Scientist: A lysine on one of the target's loops sits against a cluster of heavy-chain acids. The target is a CDC48 N-terminal subdomain domain-containing protein, possibly just one domain of it, and the binder is an antibody Fv.

Target: MAKKPYKELLGNRIYVNVPKKDESKIIVDENTKEALQREMLKKMSKLKVYDVGDIVKNVKVGDTVLVDPGKLKDAMVIPLSDDKDVLLVSPFDILHVW

Starting antibody: VH: EVQLQESGAELMKPGASVKISCKATGYTSTNYYIEWIKQRPGHSLEWIGEIYMGDGKTYYNEKVKGKVTFTADASSNTAYMQLSSLTSEDSAVYYCARSLETIQYWGQGTTLTVSS VL: DIELTQSPATLSVTPGDSVSLSCRASQSVVFFLHWYQQKSHESPRLLIKYVKVRMSGIPSRFSGSGSGTDFTLSINSVETEDFGVYFCQQGVLFPLTFGGGTKLDIK

Predicted structure:
């Protein structure tokens, strides 16, 4: 919906939004490292696709995707503007579309 | 240019209540959060909680439940934090800050002094 | 709660020195680690978000590194306007938390 600050994402690349704050707001039953890890996985489990490269076929803008948590930790943060950041991911690192 | 203006310093007695305001200018959307942060002299920053200006939904640090209430007036882009049953431990500088995903723009701080 | 431990508590340097400030998290914060500068009698200022992304207007002498639990803010060739307190902050889980701070004094 918002105007992109660039013309076109190229190649086999995907931008996903950084995780929303809302997904991690409540830590109800928190006493162990395992419980914290579960909350972090929840936070990372539903990322919205901001843009897709011109050759990407099975993922489209607006999809909600699961990115491989191991690959997400090393994802490049791309500052698109002062108020907007996205994560650069590969289609290979997307496990499924929700 | 986003700017946050907080209400002026307050000198209060124990047991009283106080309401600190935070007015945002330079931004026309209500799609943002106001974070409230406490800093006692010689201490680090302590996150109190946040309010979403779009719908008024609040989230509080567990440590301050019952002490603090956030409200918002979306039409004026103003957020409020009310502190109740004041004690000397509430003496601090209170910041409001605007965030989308990160805490970026900070108000000037409101100094609250609670003394008998 | 995720605890952030900053070291050293105080660091005294001569202008022109290069320094590294440490922030260690009690558990992984992935890359949701941000750095703030607070000068005397001022509000905190966001310097670096997501470990290493400098905010607009922040000099290139500031850089960040690390991942997971160990993070570093580096200042190459410290200038006199750099003194103040530096805080790290995690944004991955509520409650949001800040480190105890590192005070940078100019010798």
């Amino acid at each position: 919906m918002a105007k992109k600050p660039y013309k076109e994402l190229l190649g086999n690349r995907i931008y996903v939004n950084v995780p929303k704050k809302d997904e991690s707001k409540i830590i109800v039953d928190e006493n162990t490292k395992e419980a914290l890890q579960r909350e972090m996985l929840k936070k990372m489990s539903k990322l919205k696709v901001y843009d897709v490269g011109d050759i990407v076929k099975n993922v489209k803008v607006g999809d909600t995707v699961l990115v491989d948590p191991g690959k997400l930790k090393d994802a490049m943060v791309i500052p698109l503007s002062d108020d907007k950041d996205v994560l650069l991911v590969s289609p290979f690192d997307i496990l499924h579309v929700w | 240019e986003v700017q946050l203006q907080e209400s002026g310093a307050e000198l209060m007695k124990p047991g009283a209540s106080v309401k600190i305001s935070c007015k945002a200018t330079g931004y026309t959307s209500t799609n943002y959060y106001i974070e409230w942060i406490k800093q006692r002299p010689g201490h680090s920053l302590e996150w109190i909680g946040e309010i979403y200006m779009g719908d008024g939904k609040t989230y509080y640090n567990e440590k301050v439940k019952g002490k603090v209430t956030f409200t918002a007036d979306a039409s004026s882009n103003t957020a409020y934090m009310q502190l109740s049953s004041l004690t000397s431990e509430d003496s601090a500088v209170y910041y409001c800050a605007r965030s989308l995903e990160t805490i970026q723009y900070w108000g000037q701080g409101t100094t609250l002094t609670v003394s008998s | 709660d995720i605890e952030l431990t900053q070291s050293p508590a105080t660091l005294s340097v001569t202008p022109g020195d290069s320094v590294s400030l440490s922030c260690r998290a009690s558990q992984s914060v992935v890359f949701f680690l941000h750095w703030y500068q607070q000068k005397s009698h001022e509000s905190p200022r966001l310097l670096i978000k997501y470990v290493k992304v400098r905010m607009s207007g922040i000099p290139s002498r500031f850089s960040g590194s690390g991942s997971g639990t160990d993070f570093t803010l580096s200042i190459n060739s410290v200038e006199t306007e750099d003194f103040g307190v530096y805080f790290c902050q995690q944004g991955v889980l509520f409650p949001l938390t800040f480190g105890g701070g590192t005070k940078l004094d100019i010798k």

Colleague: That is target Lys21, which forms salt bridges with HC Glu35 and Glu50. HC and LC mark the heavy and light chains, each numbered sequentially. Every structure and binding outcome here is predicted rather than measured. Each mutant is compared with the template, the best design so far.

Scientist: What does HC Y33Q with LC V29L/F31Y do?

Colleague: It is predicted to be severely damaging. In the template, HC Tyr33 contacts target Lys21 and Asp22, LC Val29 grazes target Met40, and LC Phe31 rests on target Lys73, Val77 and Leu87. The mutant has no reliable modelled complex, so the cause is unresolved.

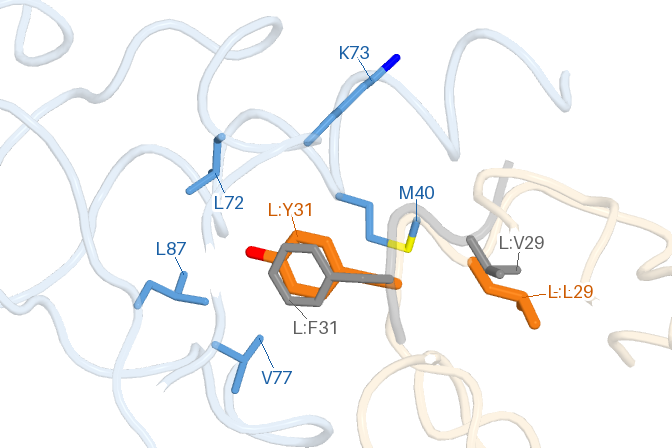
LC F31Y/V29L is shown near target Met40, Lys73, Val77 and Leu87, with old side chains gray, new ones orange and target residues blue. In every panel, a dashed line is a polar contact in that particular model; a bond that most other predictions lack is treated as absent in the text.

Scientist: And HC Q104Y with LC V30E?

Colleague: That is expected to reduce affinity, and its placement is uncertain. HC Gln104 only brushes target Asp82 and Asp83, while LC Val30 lies against target Met40 and Lys73. A charge may suit that partly greasy spot poorly.

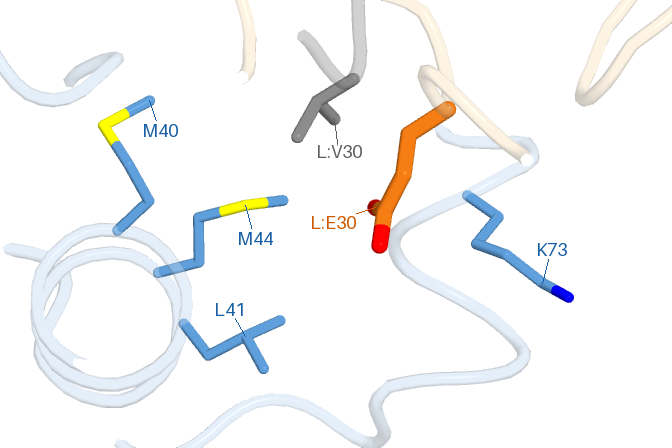
LC V30E is shown with target Met40, Leu41, Met44 and Lys73.

Scientist: How about HC E101F with LC F31G?

Colleague: The pair is computed to be strongly unfavorable, with no dependable binding geometry. HC Glu101 makes only glancing contacts beforehand. Glycine removes the LC ring covering target Val77 and Leu87, a plausible cost, though the swaps aren't separated.

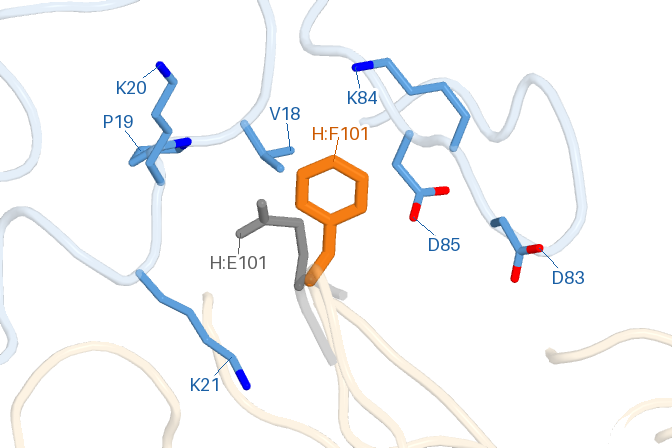
HC E101F is overlaid on the template's pose near target Val18, Lys20 and Lys21.

Scientist: What of HC Y33D with LC G91S?

Colleague: It is predicted to be tolerated, without gain, so the template stays. HC Asp33 trades tyrosine's packing and hydrogen bond for a salt bridge to target Lys21. LC Ser91 adds a backbone hydrogen bond to target Lys43. The exchanges may roughly cancel.

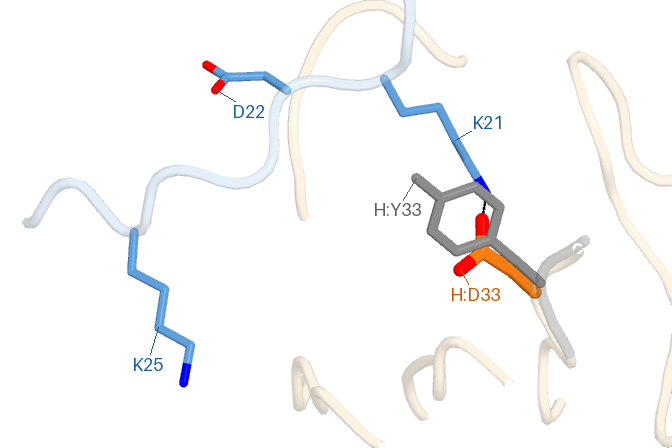
HC Y33D appears beside target Lys21, Asp22 and Lys25.

Scientist: And LC F32L/F94V?

Colleague: This is expected to enhance affinity, and it becomes the template. LC Leu32 keeps the contacts with target Pro19 and Met44. Where LC Phe94 leans on target Lys25, valine meets target Lys21 and Glu23 and bonds backbone to backbone with Asp22. Smaller side chains may let that loop settle closer.

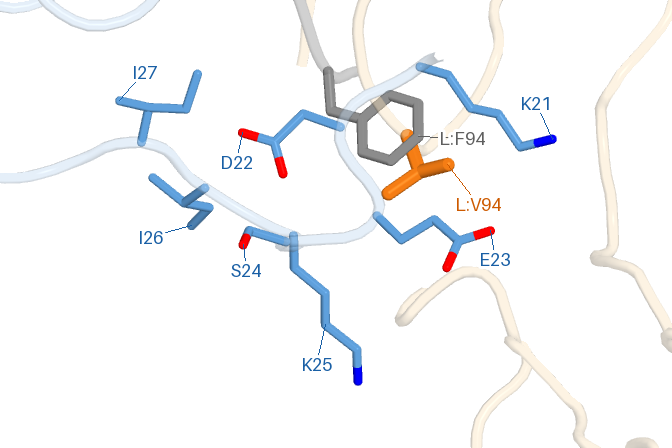
LC F94V is shown along target residues Lys21 to Ile27.

Scientist: What happens with LC S28D/L32F?

Colleague: It is computed to be unfavorable. LC position 28, previously peripheral, gains a salt bridge to target Lys73, but the restored phenylalanine keeps target Met44 and loses Pro19. HC Glu101 also leaves target Val18. The new charge pair apparently cannot offset the lost packing.

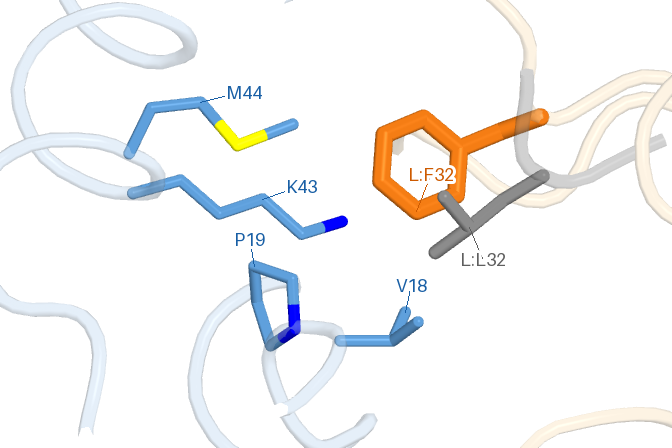
LC L32F appears with target Val18, Pro19, Lys43 and Met44.

Scientist: And HC Y59K/L100D?

Colleague: Predicted affinity is essentially unchanged, and so is the template. HC Lys59 still touches target Glu23, without tyrosine's hydrogen bond. HC Asp100 gives up leucine's contact with target Asp83, suggesting that contact is dispensable.

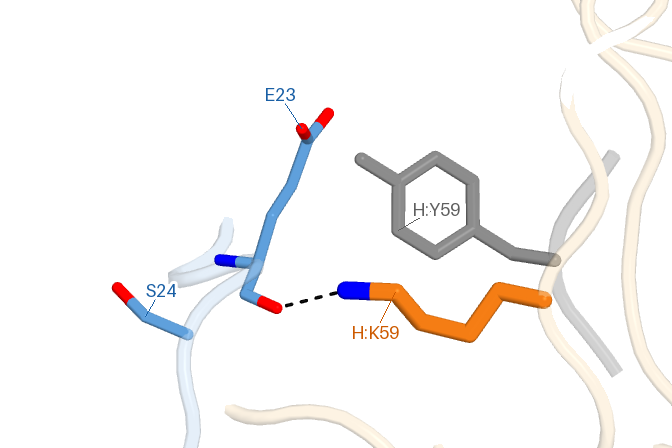
HC Y59K is shown beside target Glu23 and Ser24.

Scientist: How does LC V30S/F31G/V94Y fare?

Colleague: It is predicted to be highly damaging, and no trustworthy complex emerges. The template's LC Val30 and Phe31 cover a patch including target Met44, Leu72, Val77 and Leu87. Serine and glycine probably leave it bare, while tyrosine may crowd the target's Lys21 loop.

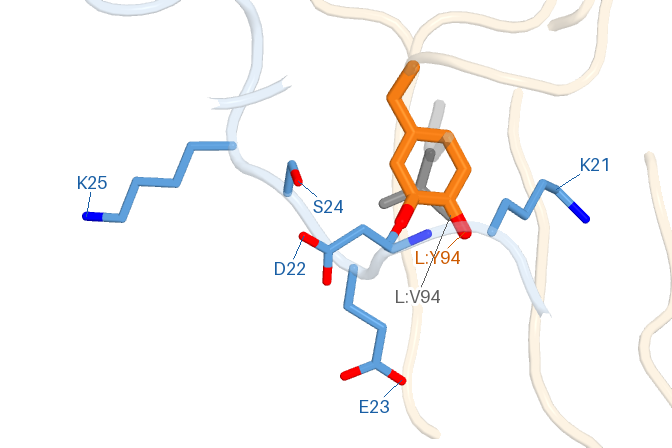
LC V94Y is shown along target residues Lys21 to Lys25.

Scientist: What about LC K49P/V94A?

Colleague: Affinity is expected to fall sharply, with the binding mode unresolved. Proline removes LC Lys49's salt bridge to target Asp85 and its hydrogen bonds to the target backbone at Ser81 and Asp82. It may also distort the framework. Alanine offers target Lys21 and Glu23 less surface than valine.

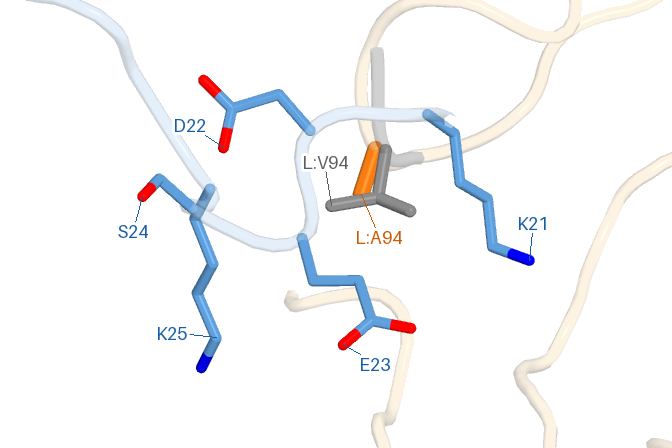
LC V94A is overlaid on the template's pose near target Lys21, Asp22 and Glu23.

Scientist: And LC V53A/M55V/V92F?

Colleague: That mutant is computed to be unfavorable. LC Ala53 loses target Pro79, and LC Val55 loses target Asp82. LC Phe92 gains target Lys43 but drops valine's backbone bond to target Asp22. LC Phe31 also slips off target Val77, so the cost may be spread widely.

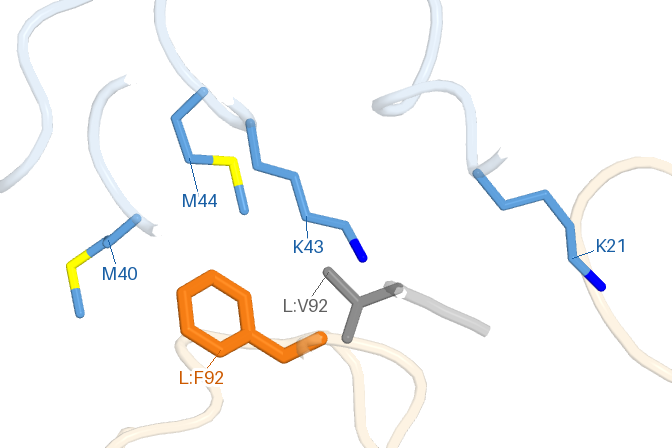
LC V92F appears with target Lys21, Met40, Lys43 and Met44.

Scientist: What comes of HC L100V with LC V30L/F31L?

Colleague: It is predicted to be advantageous and is the new template. HC Val100 stays on target Asp83. LC Leu30 exchanges target Leu72 for Leu41, while LC Leu31 retains only target Leu87. Some packing disappears elsewhere, but HC Gln104 and Tyr105 now hydrogen-bond to target Asp82, and LC Ser67 to target Asp74. The benefit may come from reseating the whole interface.

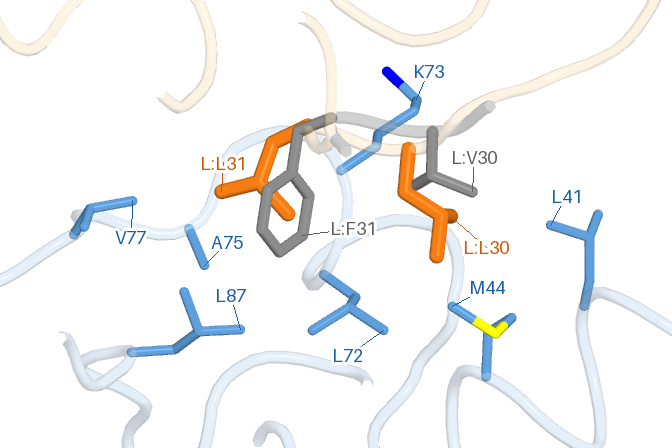
LC V30L/F31L is shown with target Leu41, Met44, Lys73 and Leu87.

Scientist: And HC Y33F/E101N?

Colleague: Those swaps are predicted to be tolerated, but aren't kept. Either ring at HC position 33 merely skims target Lys21 and Glu23. HC Asn101 keeps target Val18 but loses glutamate's bonds to target Lys84 and the Asp85 backbone. Relieving repulsion from Asp85 may compensate.

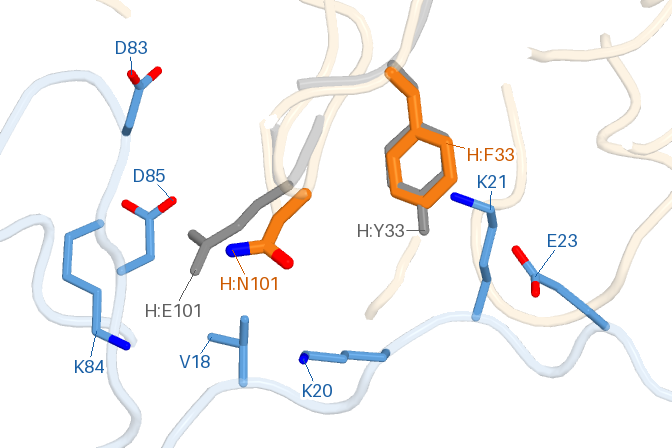
HC Y33F/E101N appears with target Val18, Lys21, Glu23, Lys84 and Asp85.

Scientist: How about LC V92F/L93S?

Colleague: The pair is computed to be favorable and joins the template. LC Phe92 adds target Leu41 to valine's contacts with Met40 and Met44, this time preserving the backbone bond to target Asp22. LC Ser93 touches Asp22 as leucine does, and LC Gln27 gains a hydrogen bond to target Gln37. Given the earlier V92F mutant, the ring's value may depend on its companions.

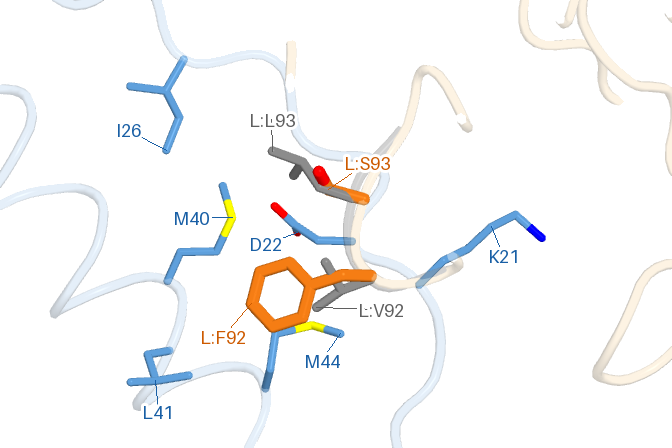
LC V92F/L93S is shown with target Asp22, Met40, Leu41 and Met44.

Scientist: What does HC E101N/Y105H with LC Y50K do?

Colleague: It is expected to reduce affinity greatly, leaving no credible docking. In the template, LC Tyr50 spans target Val18, Val77 and Asp85, and HC Tyr105 bonds to target Asp82. Since HC E101N appears in a tolerated mutant, the tyrosine swaps are likelier causes.

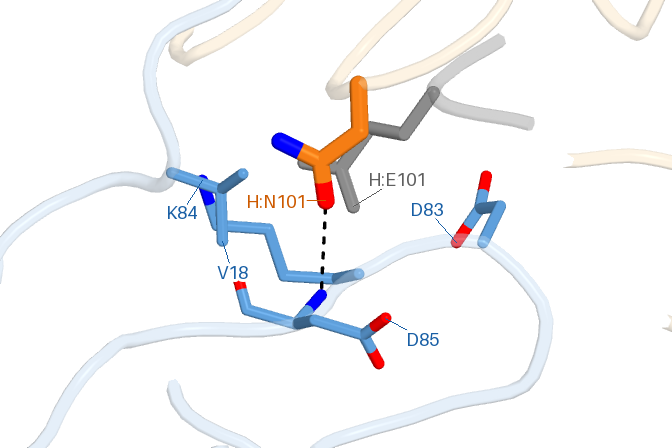
HC E101N appears beside target Val18, Asp83, Lys84 and Asp85.

Scientist: And HC Y105F with LC Y50D?

Colleague: This is predicted to be very damaging, with an uncertain pose. Phenylalanine lacks the hydroxyl for bonding to target Asp82, and aspartate would put negative charge near target Asp85 and the nonpolar Val18 and Val77. Both tyrosines change again, so neither takes sole blame.

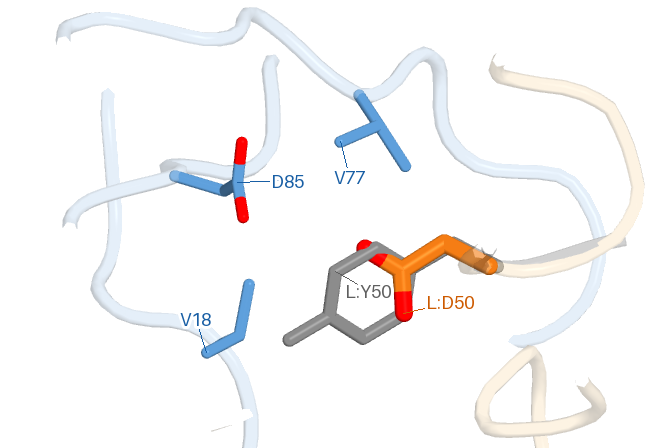
LC Y50D is overlaid on the template's pose near target Val18, Val77 and Asp85.

Scientist: What about HC Y52D with LC V29I/R54L?

Colleague: It is computed to be neutral, and the template stands. None of these positions holds a steady target contact before or after, which probably explains it.

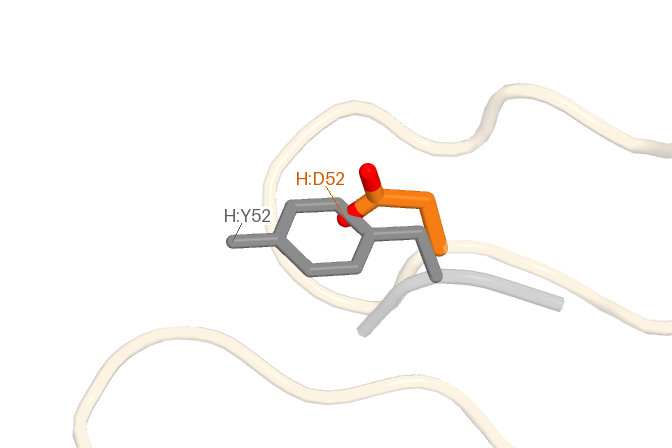
HC Y52D is shown with no target residue near enough to draw.

Scientist: Which design is best overall?

Colleague: The one carrying HC L100V and LC V30L/F31L/F32L/V92F/L93S/F94V. It is computed to be far more favorable than the start, with a confidently modelled interface.

Final antibody: VH: EVQLQESGAELMKPGASVKISCKATGYTSTNYYIEWIKQRPGHSLEWIGEIYMGDGKTYYNEKVKGKVTFTADASSNTAYMQLSSLTSEDSAVYYCARSVETIQYWGQGTTLTVSS VL: DIELTQSPATLSVTPGDSVSLSCRASQSVLLLLHWYQQKSHESPRLLIKYVKVRMSGIPSRFSGSGSGTDFTLSINSVETEDFGVYFCQQGFSVPLTFGGGTKLDIK

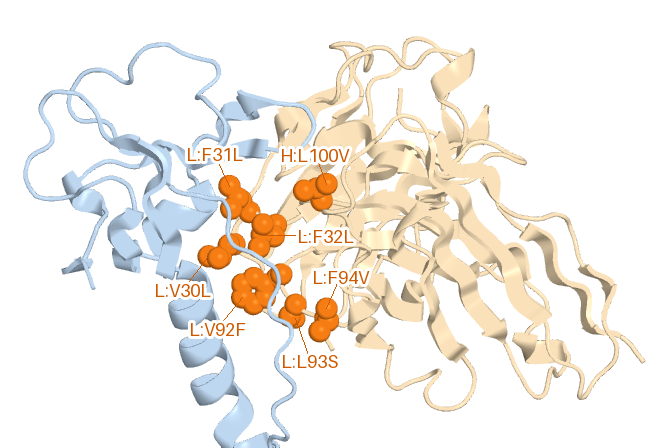
The whole final complex shows the target in pale blue, the antibody in pale orange and the changed side chains as orange spheres.

Scientist: So what does this target want from a binder?

Colleague: The predictions favor nonpolar light-chain packing bordered by polar partners. Leucines at LC positions 30, 31 and 32 meet target Leu41, Leu87 and Pro19, LC Phe92 covers the target helix from Met40 to Met44, and LC Tyr50 spans target Val18 and Val77. A compact LC Val94 fits the target's Lys21 loop and, like LC Phe92, pairs with its backbone at Asp22.

Around that, HC Glu50 complements target Lys21, HC Arg98 and LC Lys49 complement target Asp83 and Asp85, and HC Gln104 and Tyr105 hydrogen-bond to target Asp82.

Because the swaps come in groups, single-position lessons are inferences. Still, the predictions favor avoiding glycine at LC 31, polar residues at LC 30, proline at LC 49 and charge at LC 50, and they favor keeping the packing intact over adding a peripheral salt bridge.